# A nanobody against a DUF4375 protein, side chain by side chain

Let us begin with a glutamate. It sat on a helix of our target, a DUF4375 domain-containing protein from Cytophagales, where both CDR2 and CDR3 of a nanobody reached it. Every structure and every effect on binding here was computed rather than measured.

The target sequence: MSEDNKYDFSKIFDKILHRPIYSRLTNDLIKSTPDEDLTQLIIDNIEVNNKGKSDGDLYSVLTAGQKIIYSTYVLETQIFNGGFGGFYVNTQCALNQFLERDLIAIGAKSLADIVRSANEMSVLILADKAEPEQLYPLDIEFRKVIDVDSLDARRVTYIKGSKEQFISA

The starting binder: QVQLQESGGGLVQPGGSLRLSCAASGDVADIYIVGWYRQSPGKQRELVATIDRHLIAIHVYSVKGRFTISRENAKNAWYLQMNSLKPEDTGVYYCHAKYYEGGESWGQGTQVTVSS

Backbone model:
């Protein structure tokens, strides 16, 4: 790896540790935020205004746009961390019924189909009619789709086209 | 106020393992990112690893593959599993929490000594 890789890691740590978190978002702030930071800007705003809430309770009070960004962000990060199994455990299945709709809202049809299949498998697993390992092919399929069709790019496009969903009055 | 308490340090031979624990109490809802720092003799305190509320972890290069941070949100606790320990890992390890509203809290530190 090149020396540029070391510099990139330094910037990543700085963003994680020192980025500002805004309880109030404005149109200008969204416009001036680089694309690669937009989703995190929205997620931080949602979370700072909903501290201590479960994923279900938090989701229930969000705008339509915030719901789309939040559910698809949590899905993606959890799958890359620990697969669909980790996602269901860590969210206690609170987001399951909304994901297909929210993914379709940003044009992510292939991911919505995968999530529908994974949700159906999770019901069978909970009923002792399937094994947790049967989720693994769906984890792989999800990652493959994201490799060629960035889910974050779809979130960024939605944010820019629907800023009213994210700004404070 | 959030209070942080570390445990799990000690003396271990090179190649050994230790597991550090941090427990948070008080107004823990404002915590958004947590981590571990260390301070080796004669050096400044440095980041070791962070983990957010969604359990996404980042480790510094020097410990990647040997150390694993984890977090139990329900217990307001996080951990550092340290394997394949080296003498250069010797130092005081501090747990750390950063808040949504700004500011941070530090533990008092736990000594880790890697020596033959």

Numbering runs sequentially along each chain, without an antibody scheme, making that glutamate the target's E47. Around it gathered the binder's R53, H54 and Y100. Elsewhere, the binder's D30 and E101 paired with target K51, while its L47, I58 and V60 rested against target F13.

## 1. R53Y

If the binder took on R53Y, its engagement was predicted to be severely impaired. In CDR2, the arginine had lain against target E47 and formed a salt bridge with it. With tyrosine, the complex could not be modelled reliably, so we could only infer that a neutral ring suited this spot less than a slender, positive side chain.

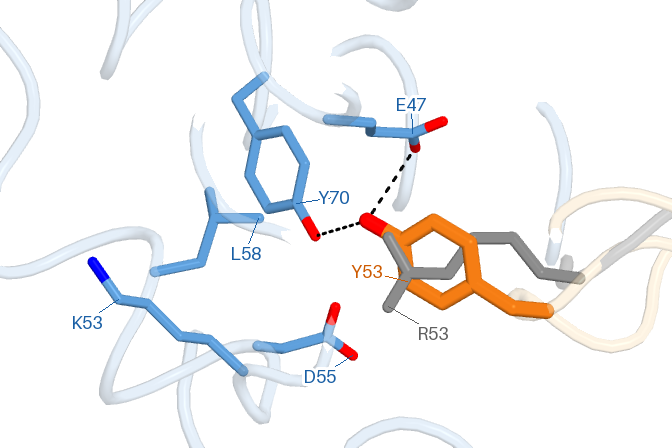
Binder R53Y, with the old side chain in gray, the new one in orange, and target E47, K53, D55, L58 and Y70 in blue. Only one of the repeated predictions is pictured each time, with dashes for its possible hydrogen bonds; a bond that most other predictions lack is treated as absent in the text.

## 2. Y100M

The Y100M variant was predicted to engage the target less strongly than the running best, still our starting design. This CDR3 tyrosine had nestled among target I21, E47, V48 and K51, hydrogen bonding to E47. Methionine kept much of that packing but lost I21 and the hydrogen bond, plausibly for want of the broad ring and its hydroxyl.

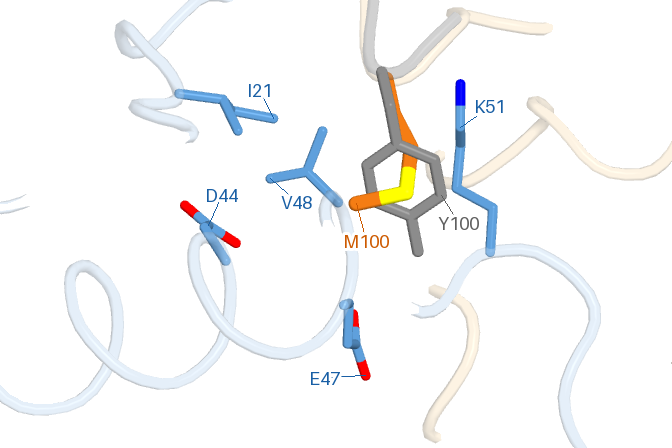
Binder Y100M among target I21, D44, E47, V48 and K51.

## 3. Y100G

With Y100G in place, predicted binding fell sharply. No dependable binding arrangement emerged, but glycine has no side chain and presumably left the space beside target V48 and K51 unfilled.

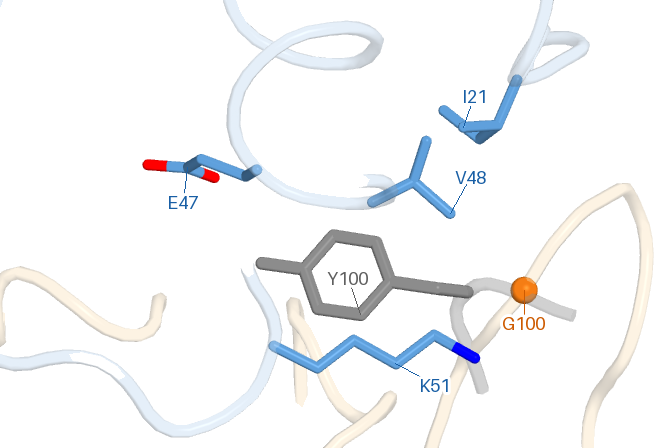
Binder Y100G beside target I21, E47, V48 and K51.

## 4. Y100R

If the binder took on Y100R, its engagement was expected to suffer badly. Arginine could in principle pair with target E47, but it would also bring positive charge toward target K51 where a ring had packed. That remained conjecture, since the binder's placement was uncertain.

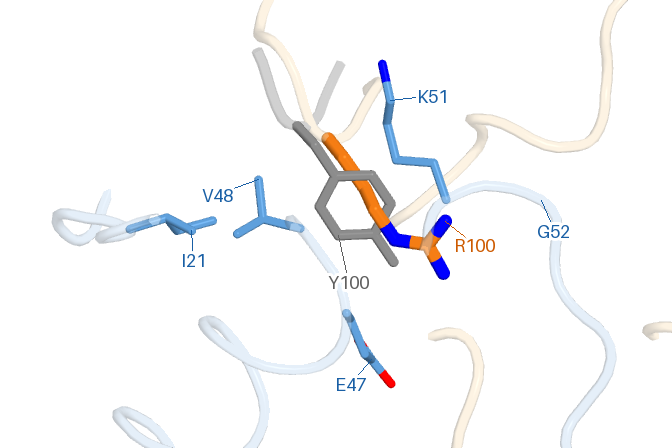
Binder Y100R with target I21, E47, V48, K51 and G52.

## 5. H54R

The H54R variant engaged the target less strongly than the running best did, by prediction. The CDR2 histidine had hydrogen bonded to target E47, leaned on Y70 and made a backbone hydrogen bond with Q78. Arginine kept the Y70 and Q78 contacts, formed salt bridges with target E47 and D55, hydrogen bonded to Y70 and reached V74. These richer contacts did not explain the decline; perhaps confining a long, charged side chain cost more than it returned.

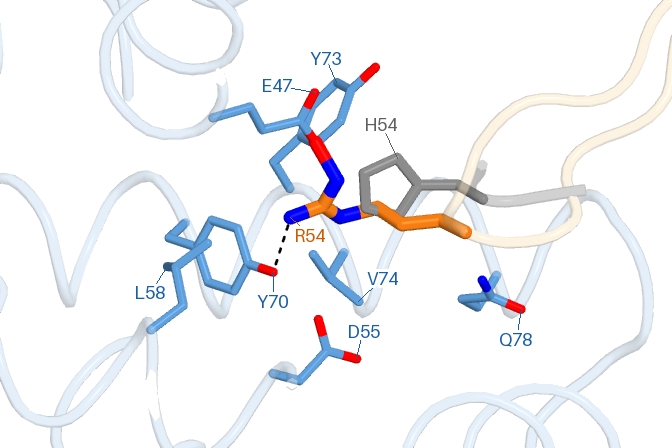
Binder H54R among target residues including E47, D55, Y70, V74 and Q78.

## 6. Y100L

With Y100L in place, computed binding dropped steeply, leaving no trustworthy geometry to inspect. Leucine is hydrophobic but shorter than tyrosine and branched, which suggested that the surface around target V48 needed a particular shape as well as nonpolar bulk.

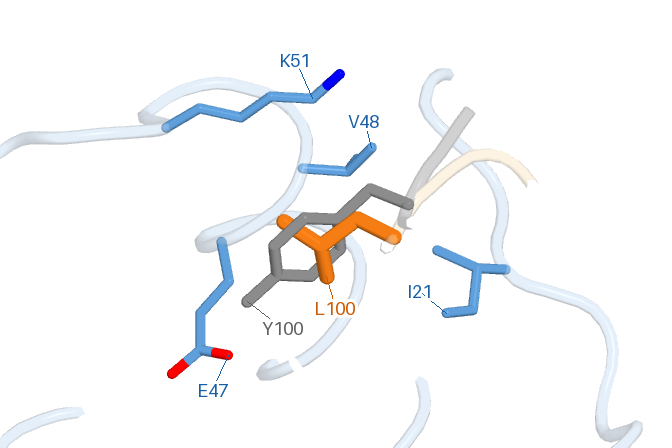
Binder Y100L beside target I21, E47, V48 and K51.

## 7. T50Y

If the binder took on T50Y, its predicted engagement was roughly preserved. The CDR2 threonine had only grazed target I16 and L17, whereas tyrosine settled against both and against F13. The added packing brought no evident benefit, and the substitution was not kept.

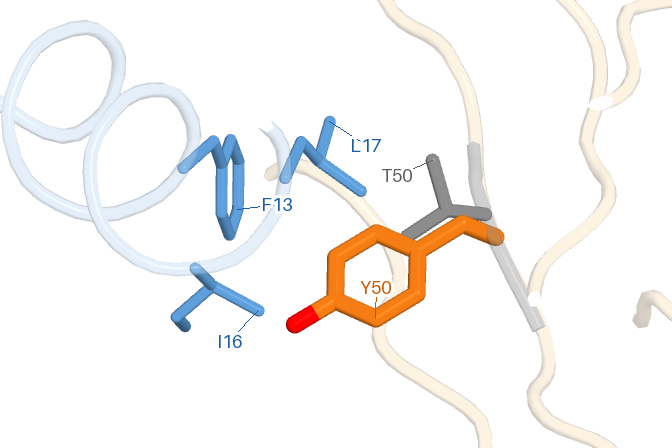
Binder T50Y near target F13, I16 and L17.

## 8. E101T

The E101T variant was predicted to engage about as strongly as the running best. The CDR3 glutamate's salt bridge with target K51 gave way to a faint touch. Possibly the bridge added little because binder D30 also paired with that lysine. Glutamate stayed.

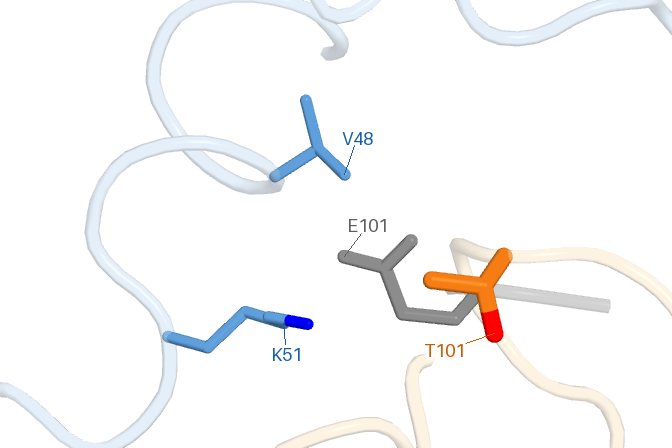
Binder E101T beside target V48 and K51.

## 9. L55Q

With L55Q in place, modelled binding stayed about level. Leucine in CDR2 had skimmed target N81 and N90, and glutamine rested more fully on N90. This polar patch seemed to accept either, and the starting design remained the running best.

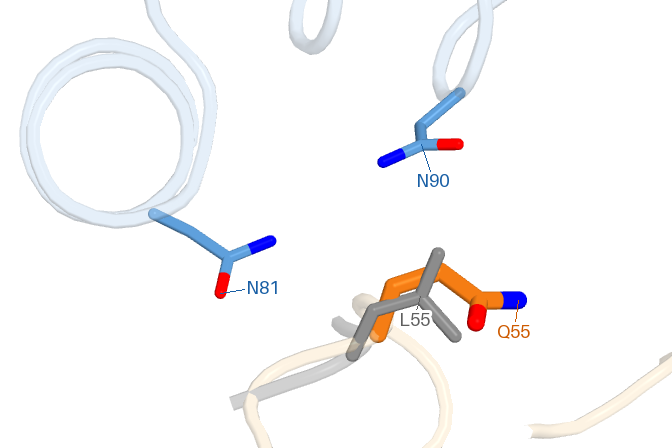
Binder L55Q near target N81 and N90.

## 10. I56Y

If the binder took on I56Y, its engagement was predicted to weaken. The CDR2 isoleucine had fitted against target T77 and N81, but tyrosine held only T77. Its longer, flatter side chain probably matched this helical surface less well.

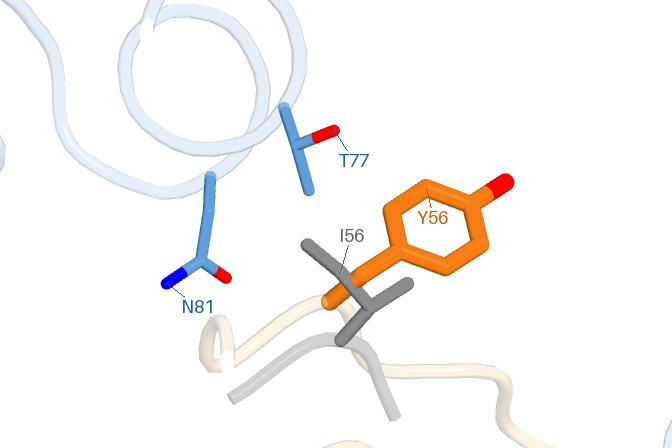
Binder I56Y beside target T77 and N81.

## 11. I58N

The I58N variant was predicted to engage the target more strongly than the running best did. Like isoleucine, asparagine at this CDR2 position lay against target F13 and I16, and now binder T50 also packed against I16. A polar residue was hardly an obvious match for that hydrophobic patch. Its smaller size may have let the surfaces settle, though the contacts offered no firm explanation. I58N was carried forward.

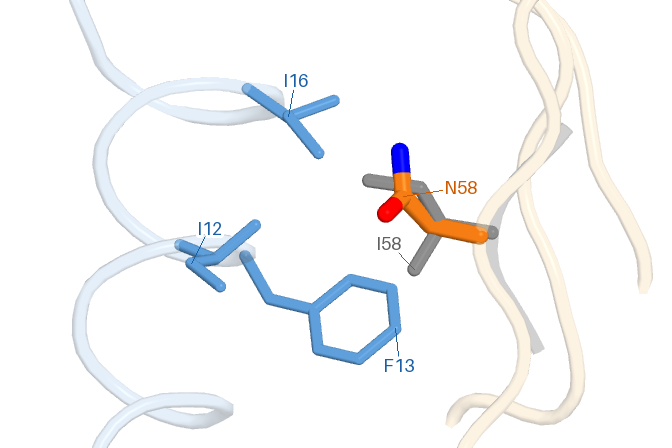
Binder I58N with target I12, F13 and I16.

## 12. Y100L

With Y100L added to the I58N design, predicted binding fell far below the running best. Leucine still touched target E47, V48 and K51, but lost I21 and the E47 hydrogen bond. Binder E101 gained contact with target V48, while target I16 lost both its backbone hydrogen bond from binder Y32 and its packing with binder T50. The ring at 100 may thus have helped seat the other loops.

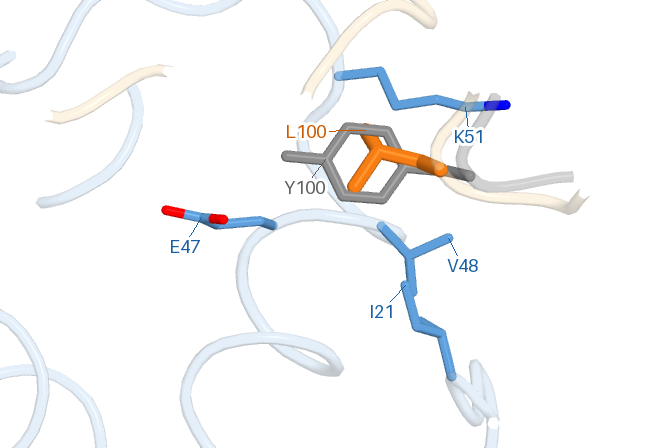
Binder Y100L in the I58N background, with target I21, E47, V48 and K51.

## 13. R53K

If the binder took on R53K, its engagement was expected to be about the same. In the running best, arginine had a salt bridge with target E47 and a hydrogen bond to target Y70; lysine simply lay against E47. Set beside R53Y, this suggested that a flexible, positive side chain mattered more than those particular bonds. Arginine was retained.

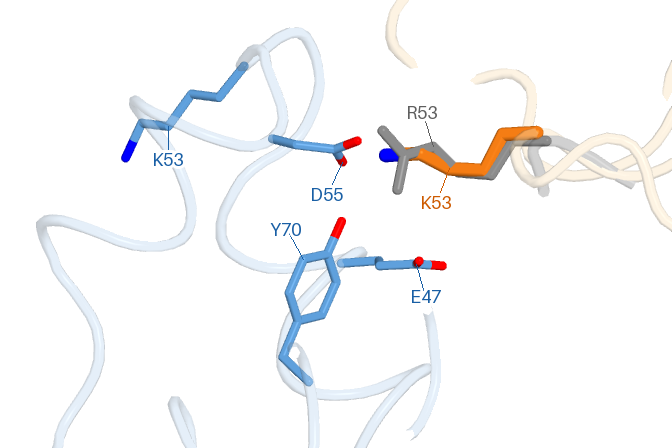
Binder R53K near the target's E47, K53, D55 and Y70.

## 14. H54T

The H54T variant was predicted to engage far less strongly than the running best. Threonine kept the backbone hydrogen bond with target Q78 but lost E47 and Y70. Binder Y32 also shifted its hydrogen bond from the backbone of target I16 to that of L17, and binder T50 lost its packing on I16. Since the longer arginine had also fared worse, histidine's particular reach and shape seemed to matter.

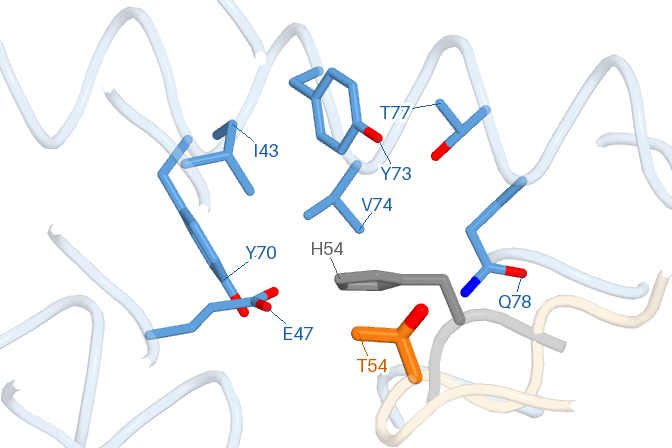
Binder H54T among target residues including E47, Y70, V74 and Q78.

## 15. Y32R

With Y32R in place, predicted binding rose. The CDR1 tyrosine had rested on target I21 and hydrogen bonded to the backbone of I16. Arginine did both and also bonded to the backbone of target L17. Carbonyls near a helix end make good partners for arginine, which may have outweighed the like charge of nearby target R19. Meanwhile, binder E101 gained packing on target V48, and binder R53 lost its hydrogen bond to target Y70. Y32R joined I58N in the running best.

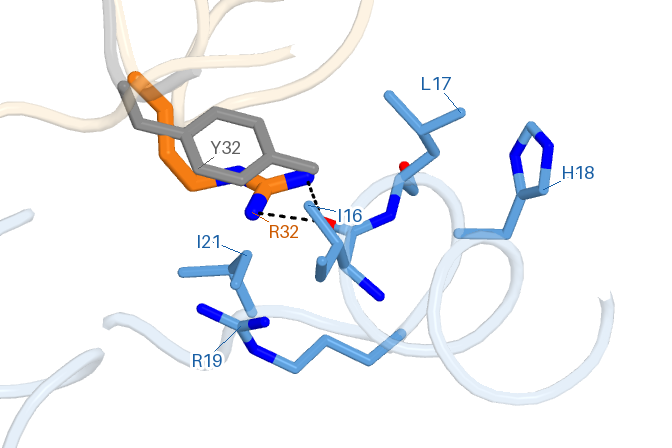
Binder Y32R beside target I16, L17, H18, R19 and I21.

## 16. Y100G

If this updated binder took on Y100G, its predicted engagement was greatly impaired. Tyrosine had packed against target E47, V48 and K51; glycine merely brushed I21 and V48. Binder R32 lost its bonds to the target backbone and binder E101 left target V48, although binder H54 gained packing on target E47. Here the tyrosine had no E47 hydrogen bond to lose, pointing to the ring's packing as its likely contribution.

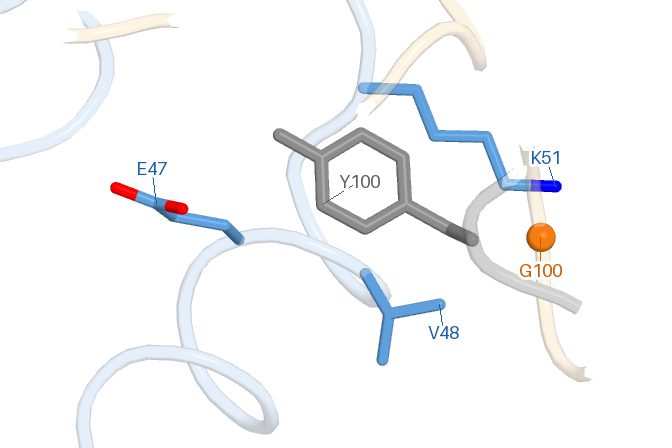
Binder Y100G with target E47, V48 and K51.

## 17. R32G

The R32G variant was predicted to engage much less strongly than the running best. Arginine's hydrogen bonds to the backbone of target I16 and L17 vanished, along with its packing on I21, and glycine made no lasting contact. Any relief from repulsion by target R19 apparently fell well short of compensating.

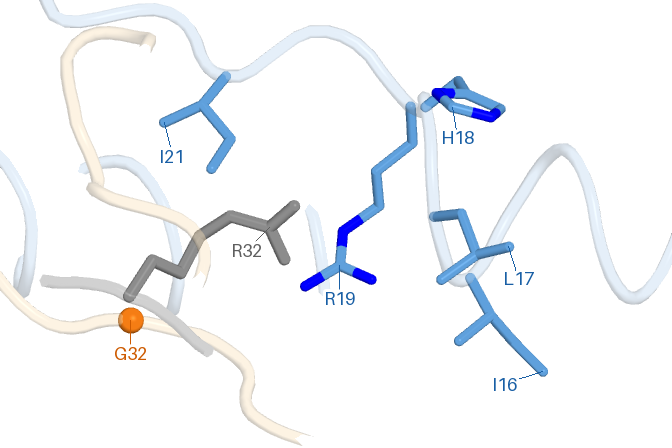
Binder R32G near target I16, L17, H18, R19 and I21.

## What the target wanted from a binder

The best design overall was Y32R+I58N, predicted to bind far better than the start, with a confidently modelled interface.

Its sequence: QVQLQESGGGLVQPGGSLRLSCAASGDVADIRIVGWYRQSPGKQRELVATIDRHLIANHVYSVKGRFTISRENAKNAWYLQMNSLKPEDTGVYYCHAKYYEGGESWGQGTQVTVSS

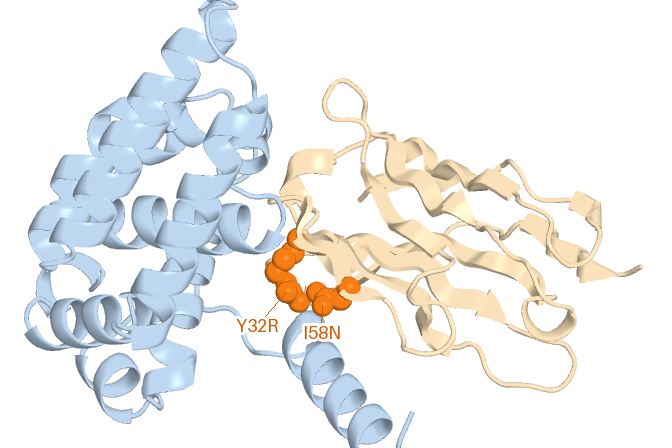
The final complex, with the target in pale blue, the binder in pale orange, and the Y32R+I58N side chains as orange spheres.

So what did the predictions favor? Around target E47, they favored tyrosine at binder position 100, spanning target V48 and K51; histidine at 54, reaching target E47 and Y70; and a flexible, positive arginine or lysine at 53. At binder position 32 they preferred arginine, donating hydrogen bonds to the backbone of target I16 and L17. Asparagine did better than isoleucine at 58, beside target F13 and I16, and isoleucine better than tyrosine at 56. Binder positions 50, 55 and 101 each tolerated the one alternative tried.

The predictions argued against every replacement tried for the binder's Y100 and H54, against tyrosine at 53 or 56, and against glycine at 32. Extra contacts alone did not reliably raise predicted binding; the fit of each side chain to its own patch of the target appeared to matter more.